User: The target is an acylphosphatase from Chlamydiia: MSDFEFKNIKLELHVIVWGRVQGVGFRMAARHYALKYNLVGSVQNLEDGNVEIFAQGSRQELEKFIQDIKDHFNHGYIARMDTKYSKPTHAFHQFMILS
The starting minibinder is: MSIIEKKAKEAEKRIEEVEKILEEKKDKLTEEEKKKLEMILYDLKILLAYLLGQGPEEIDIEDLFGFYDVSSEKFEFIIKFLKKKFL

Folding the sequences together gives this model.
Amino acid sequence: MSDFEFKNIKLELHVIVWGRVQGVGFRMAARHYALKYNLVGSVQNLEDGNVEIFAQGSRQELEKFIQDIKDHFNHGYIARMDTKYSKPTHAFHQFMILS
Amino acid sequence: MSIIEKKAKEAEKRIEEVEKILEEKKDKLTEEEKKKLEMILYDLKILLAYLLGQGPEEIDIEDLFGFYDVSSEKFEFIIKFLKKKFL
């Protein structure tokens, strides 16, 4: 399998974010960093105060996306970020803010 | 002048300041400083588009002002640091 084929394997990233993450433009940031890397997926505020992200793309793009989010909120907004990589389990056509 | 118009003018001013630093000080910036400034510039341009009603979608005012506030904190931190470095 060529290096090019490995680099283009599509993964799904599932993220739950804890902290001061609602009402601080988190969903706007997630949407636009996802667009920067041509990711599809979703972001939404959860009723418990957390934020949930699904994002699909290459591992490289997904890692850069997460780093941009961390860099944007690097002054103590994010208390915890749980990430899980898997095969795609959702049919996304764009990156959407759900709520 | 409305609060949206005031924020838009401030974003424009900040964009100009970041662009000036990237052009005039590029040989004195580390790669990490360049990346931070480029990210701030990207954020400011998106913010300005929404403040001018030119965003690709409608967005809640809470999200917009939250994004503005976090972007402002980042801008002030890096600009204060760089002014000390170059002065």
Where do they meet?

Advisor: The binder's second and third helices and their connecting loop cover the target's Gly23 to Lys36 and Asp68 to Tyr77 stretches. All structures and binding changes here are computed predictions, not measurements.

User: What does Pro56Asp + Asp69Arg do to the binder?

Advisor: Loop residue Pro56 rests on target His32, while Asp69 in helix three has no stable partner. The candidate is computed to be favorable and becomes the best design so far. Asp56 forms a salt bridge with target Arg31, and Arg69 hydrogen-bonds to the target's Gly23 backbone. Either could explain the gain.

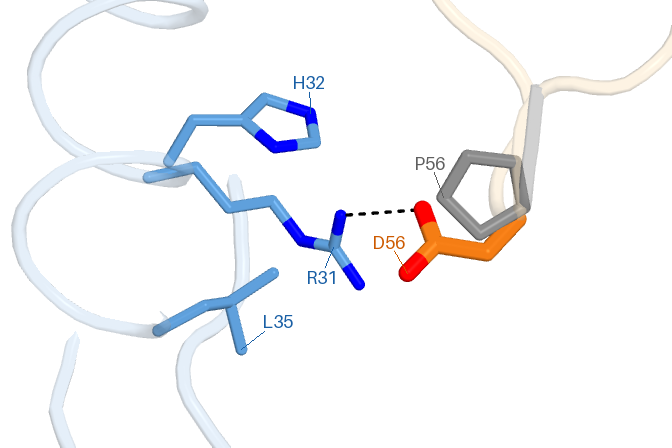
Pro56Asp near Arg31 and His32, with the old side chain gray, the new one orange and target residues blue. In every panel, a dashed line is a polar contact in that particular model; the discussion ignores those that don't recur across predictions.

User: And adding Glu57Met + Ser71Val?

Advisor: Loop residue Glu57 pairs with target Arg31, and Ser71 in helix three grazes target His72. This is computed to be favorable, so both mutations stay. Met57 lies against target Arg31 and Ile97, while Val71 remains peripheral. Nonpolar packing may outweigh the lost salt bridge.

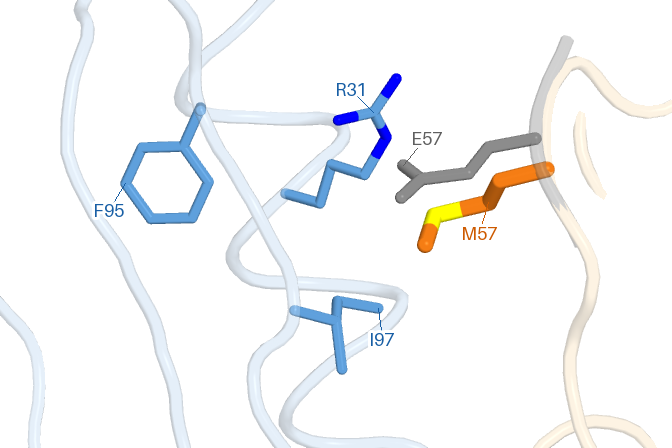
Glu57Met beside target Arg31, Phe95 and Ile97.

User: What about Met39Ile + Tyr42Phe in helix two?

Advisor: Met39 touches target Tyr33, Asp68, Asp71 and His72. Tyr42 hydrogen-bonds to the target's His32 backbone and leans on Tyr33 and Lys36. Computed to be strongly unfavorable, the pair is dropped. No reliable binding arrangement emerges, so blaming the missing hydroxyl or branched isoleucine is conjecture.

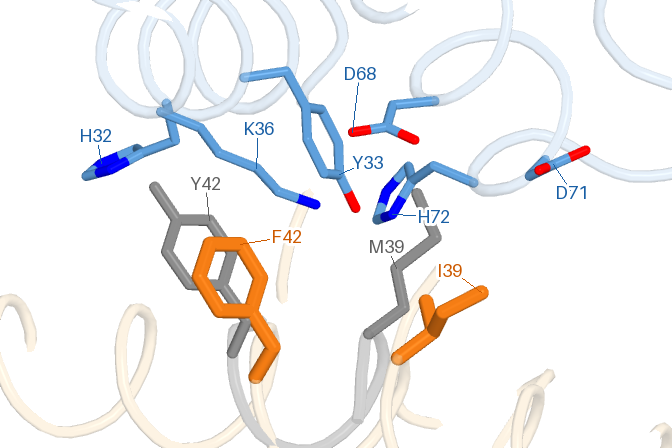
Met39Ile + Tyr42Phe near target His32, Tyr33 and His72.

User: Tyr42Trp + Met57Glu?

Advisor: Tyr42 holds that backbone bond, and Met57 covers target Arg31 and Ile97. The result is computed to be highly unfavorable. Trp42 touches target His32 and Lys36 without the bond, and Glu57 regains its salt bridge but loses Ile97. Both losses may matter.

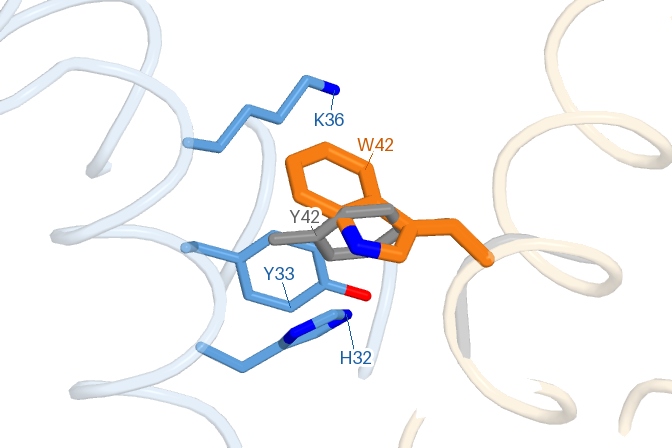
Tyr42Trp beside target His32, Tyr33 and Lys36.

User: How does Met39Lys + Phe67Tyr fare?

Advisor: Met39 spans target Tyr33 and the helix bearing His72, while Phe67 in helix three sits on target Met28, Ala29 and His72. This candidate is computed to be very unfavorable. Lys39 trades its packing for a salt bridge to target Asp71, and Tyr67 keeps the ring's partners. Polar groups may be costly in these packed positions.

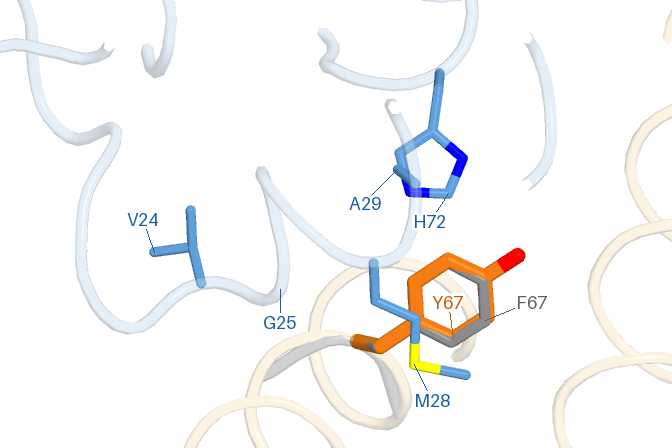
Phe67Tyr against target Met28, Ala29 and His72.

User: Val70Arg + Lys74His, in helix three?

Advisor: Val70 nestles among target Val24, His72, Phe73 and Tyr77, and Lys74 hydrogen-bonds to the backbone and ring of His72. The pair is computed to be strongly unfavorable. Arg70 adds hydrogen bonds to target His72 and Asn74 but leaves Val24, and His74 loses the ring bond. Binder Tyr42 also loses its backbone bond, suggesting a wider disturbance.

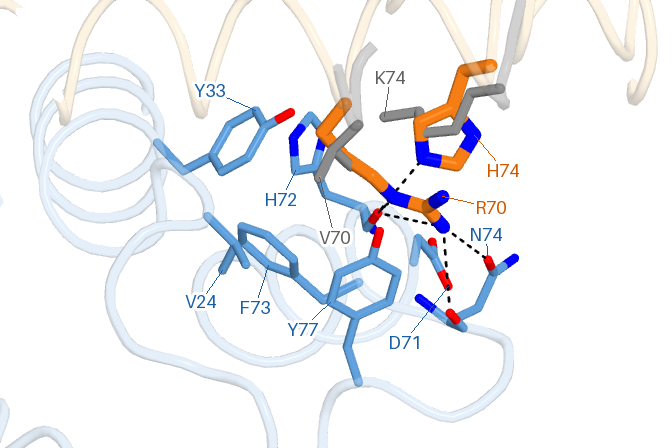
Val70Arg + Lys74His near target Val24, His72 and Asn74.

User: Phe67Arg alone?

Advisor: Phe67 covers target Met28, Ala29 and His72. Its replacement is computed to be severely unfavorable, leaving no dependable model of the complex. That largely nonpolar patch probably cannot compensate a buried charge.

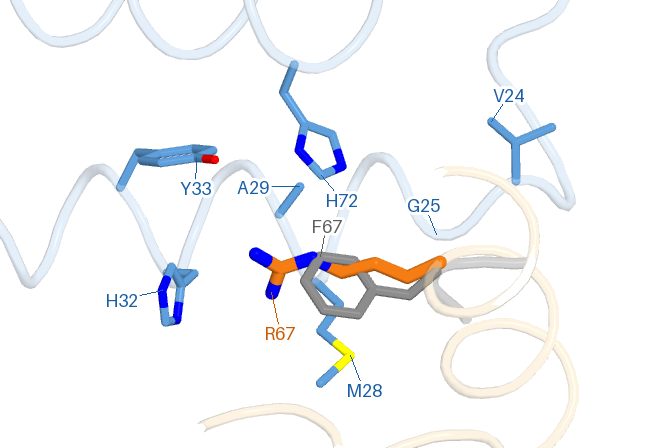
Phe67Arg with target Met28, Ala29 and His72.

User: And Asp63Glu?

Advisor: Asp63, early in helix three, forms a salt bridge with target Arg27. The mutation is computed to be favorable and joins the best design so far. Glu63 keeps the bridge, lies against target Gly25, Arg27 and Met28, and hydrogen-bonds to the backbone of Phe26, Arg27 and Met28. The extra methylene likely brings the carboxylate to the start of that helix, where free amide groups suit a negative charge.

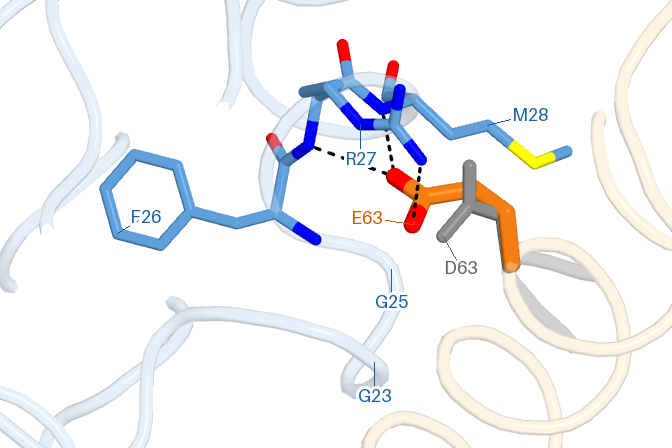
Asp63Glu beside target Gly25, Phe26, Arg27 and Met28.

User: What happens with Val70Pro?

Advisor: Val70 sits by target Val24, His72, Phe73 and Tyr77. Proline is computed to be highly unfavorable. It retains only His72 and Phe73, and probably distorts the binder's helix too.

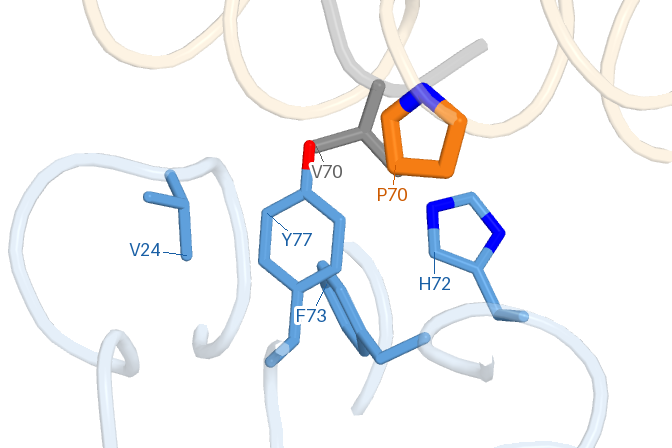
Val70Pro among target Val24, His72, Phe73 and Tyr77.

User: Gly66Val + Glu73Val?

Advisor: In helix three, Gly66 skims the target's Gly23 to Gly25 loop, and Glu73 hydrogen-bonds to target Tyr77. The combination is computed to be very unfavorable, and the binder's placement becomes uncertain. Val66 might crowd the loop, and Val73's side chain cannot hydrogen-bond.

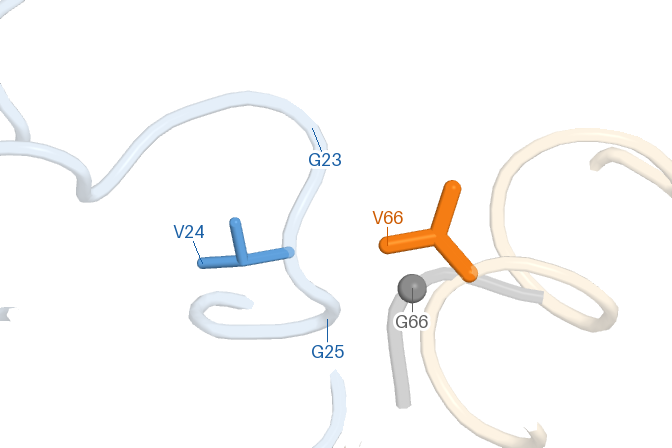
Gly66Val beside target Gly23, Val24 and Gly25.

User: Met39His + Ile46Met?

Advisor: Met39 now contacts target Tyr33, Asp68 and Asp71, while Ile46 in helix two meets target His32. These mutations are computed to be strongly unfavorable. His39 keeps only Tyr33. Met46 still touches His32, but binder Tyr50 stops packing there. Poorer fit at either site could be responsible.

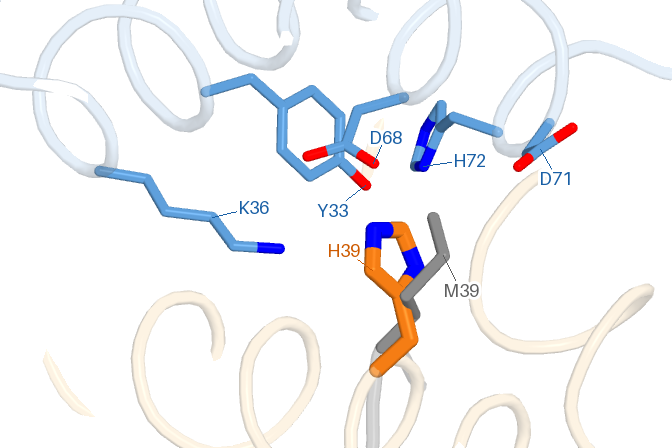
Met39His near target Tyr33, Asp68 and Asp71.

User: How about Tyr42Trp + Glu73Ser?

Advisor: Tyr42 bonds to the target's His32 backbone, and Glu73 to target Tyr77. The candidate is computed to be unfavorable. Trp42 merely rests on His32 and Ser73 has no lasting contact, so the missing hydrogen bonds are a plausible cause.

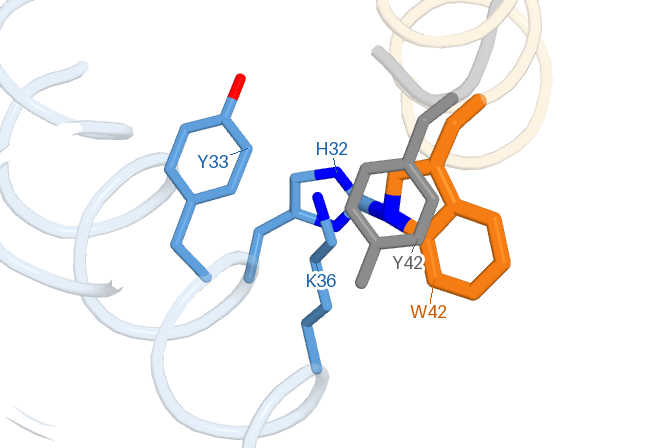
Tyr42Trp with target His32, Tyr33 and Lys36.

User: Glu63Asp + Phe67Tyr?

Advisor: Glu63 caps the target helix around Arg27, and Phe67 touches target Gly25, Met28, Ala29 and His72. This is computed to be unfavorable by a wide margin. Asp63 keeps only the salt bridge, and Tyr67 loses Gly25. Undoing the cap probably hurts, while the hydroxyl's share is unclear.

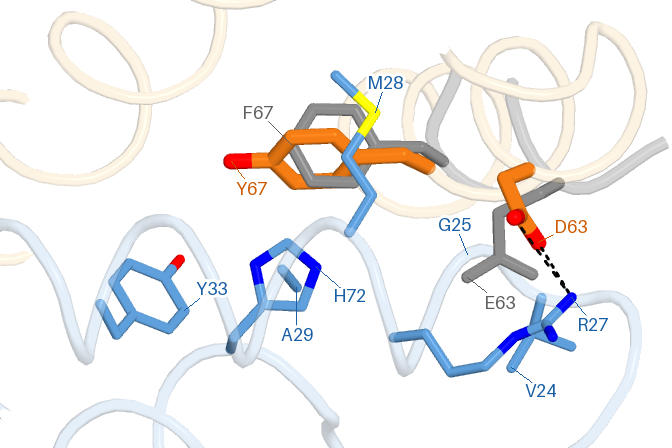
Glu63Asp + Phe67Tyr near target Gly25, Arg27 and Met28.

User: Tyr50Asn + Glu63Asn?

Advisor: Tyr50 in helix two lies on target Met28 and His32, hydrogen-bonding to the latter, and Glu63 supplies the cap. The pair is computed to be severely unfavorable, with no trustworthy bound structure. Short, neutral asparagine presumably substitutes poorly for the ring, the carboxylate or both.

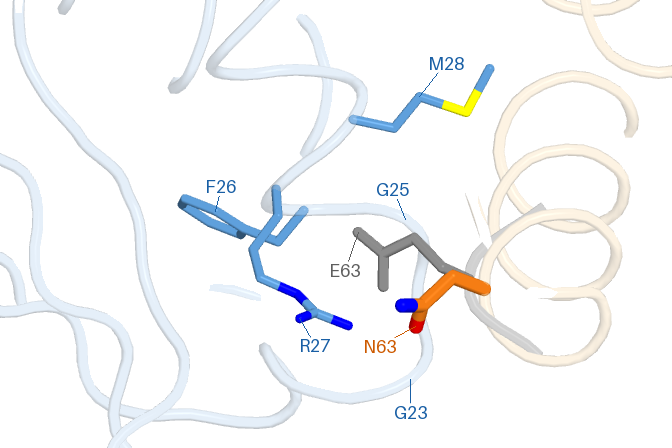
Glu63Asn, overlaid on the earlier design's pose, near target Phe26, Arg27 and Met28.

User: Asp43Ala + Glu62Ser?

Advisor: Asp43 in helix two hydrogen-bonds to target Tyr33 and His72, and Glu62 in helix three brushes target Gly23. Computed to be favorable, both mutations are carried forward. Ala43 hardly reaches His72, Ser62 has no regular partner, and binder Met39 regains contact with His72. The contacts don't readily explain the gain, though burying aspartate may cost more than its bonds repay.

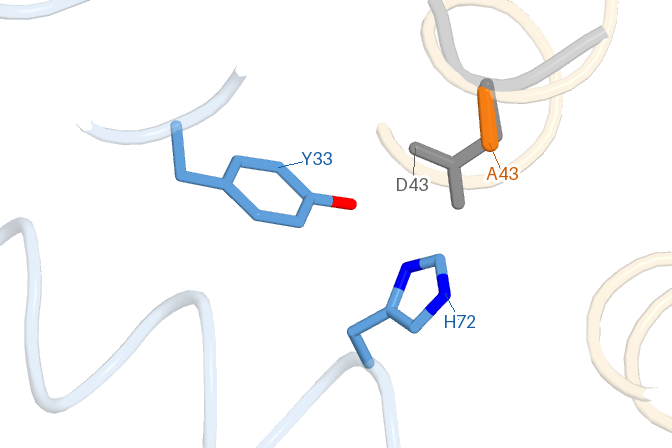
Asp43Ala beside target Tyr33 and His72.

User: Asp56Trp + Glu73Ile?

Advisor: Asp56 pairs with target Arg31, and Glu73 bonds to target Tyr77. The change is computed to be highly unfavorable, and the binder cannot be placed reliably. Neither new side chain can reproduce those polar interactions, which may be why.

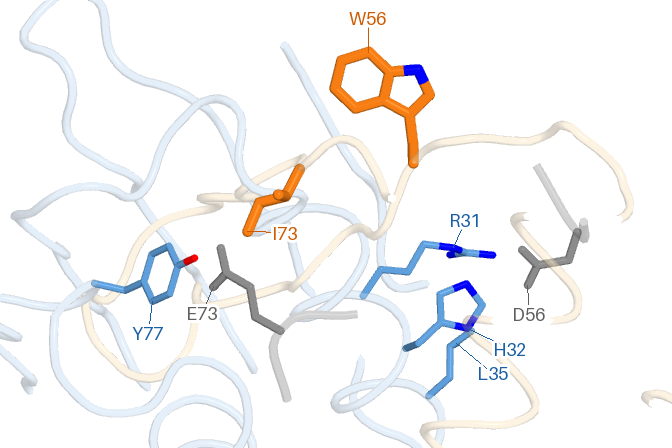
Asp56Trp + Glu73Ile, overlaid on the earlier design's pose, near target Arg31 and Tyr77.

User: And Met39Arg?

Advisor: Met39 lies against target Tyr33, Asp68, Asp71 and His72. Arginine is computed to be unfavorable. It engages only Asp71, and that salt bridge apparently cannot replace methionine's broader packing.

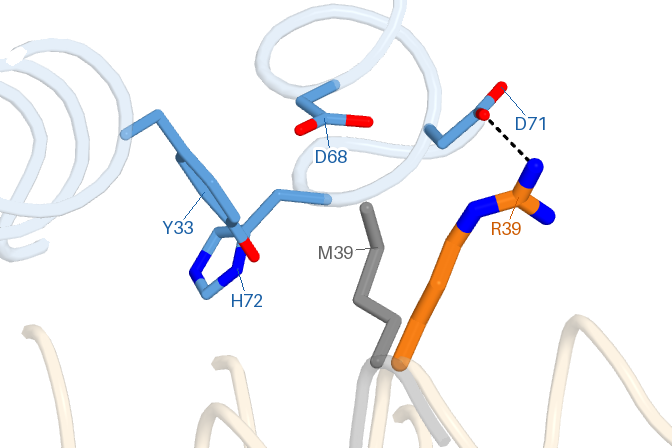
Met39Arg among target Tyr33, Asp68, Asp71 and His72.

User: Which design comes out best?

Advisor: The one carrying Asp43Ala + Pro56Asp + Glu57Met + Glu62Ser + Asp63Glu + Asp69Arg + Ser71Val, which is computed to be far more favorable than the start and has a confidently predicted interface.
Its sequence is: MSIIEKKAKEAEKRIEEVEKILEEKKDKLTEEEKKKLEMILYALKILLAYLLGQGDMEIDISELFGFYRVVSEKFEFIIKFLKKKFL

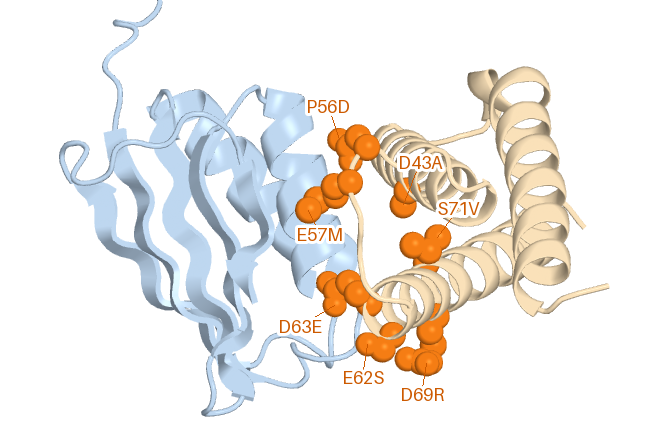
The final complex, with the target pale blue, the binder pale orange and mutated side chains as orange spheres.

User: What does this target want from a binder?

Advisor: The predictions favor a nonpolar center: binder Phe67 over target Met28 and Ala29, Val70 against Val24, Phe73 and Tyr77, and flexible Met39 between Tyr33 and His72. Binder Tyr42, Ile46 and Tyr50 surround target His32, with both tyrosines hydrogen-bonding, while binder Ile59 and Leu64 cover Met28.

Around that center, they favor well-placed acids: Glu63, long enough to reach the target's backbone at Arg27 and Met28, Asp56 by target Arg31, and Glu73 by target Tyr77. Nonpolar Met57 and small Ala43 also fit, though each arrives with another mutation.

They disfavor positive charge at binder positions 39 and 67, and proline at 70. Paired mutations also caution against arginine at 70, tyrosine at 67, bulk at 66 and replacing Tyr42. An added salt bridge or hydrogen bond does not assure better predicted binding when it sacrifices packing.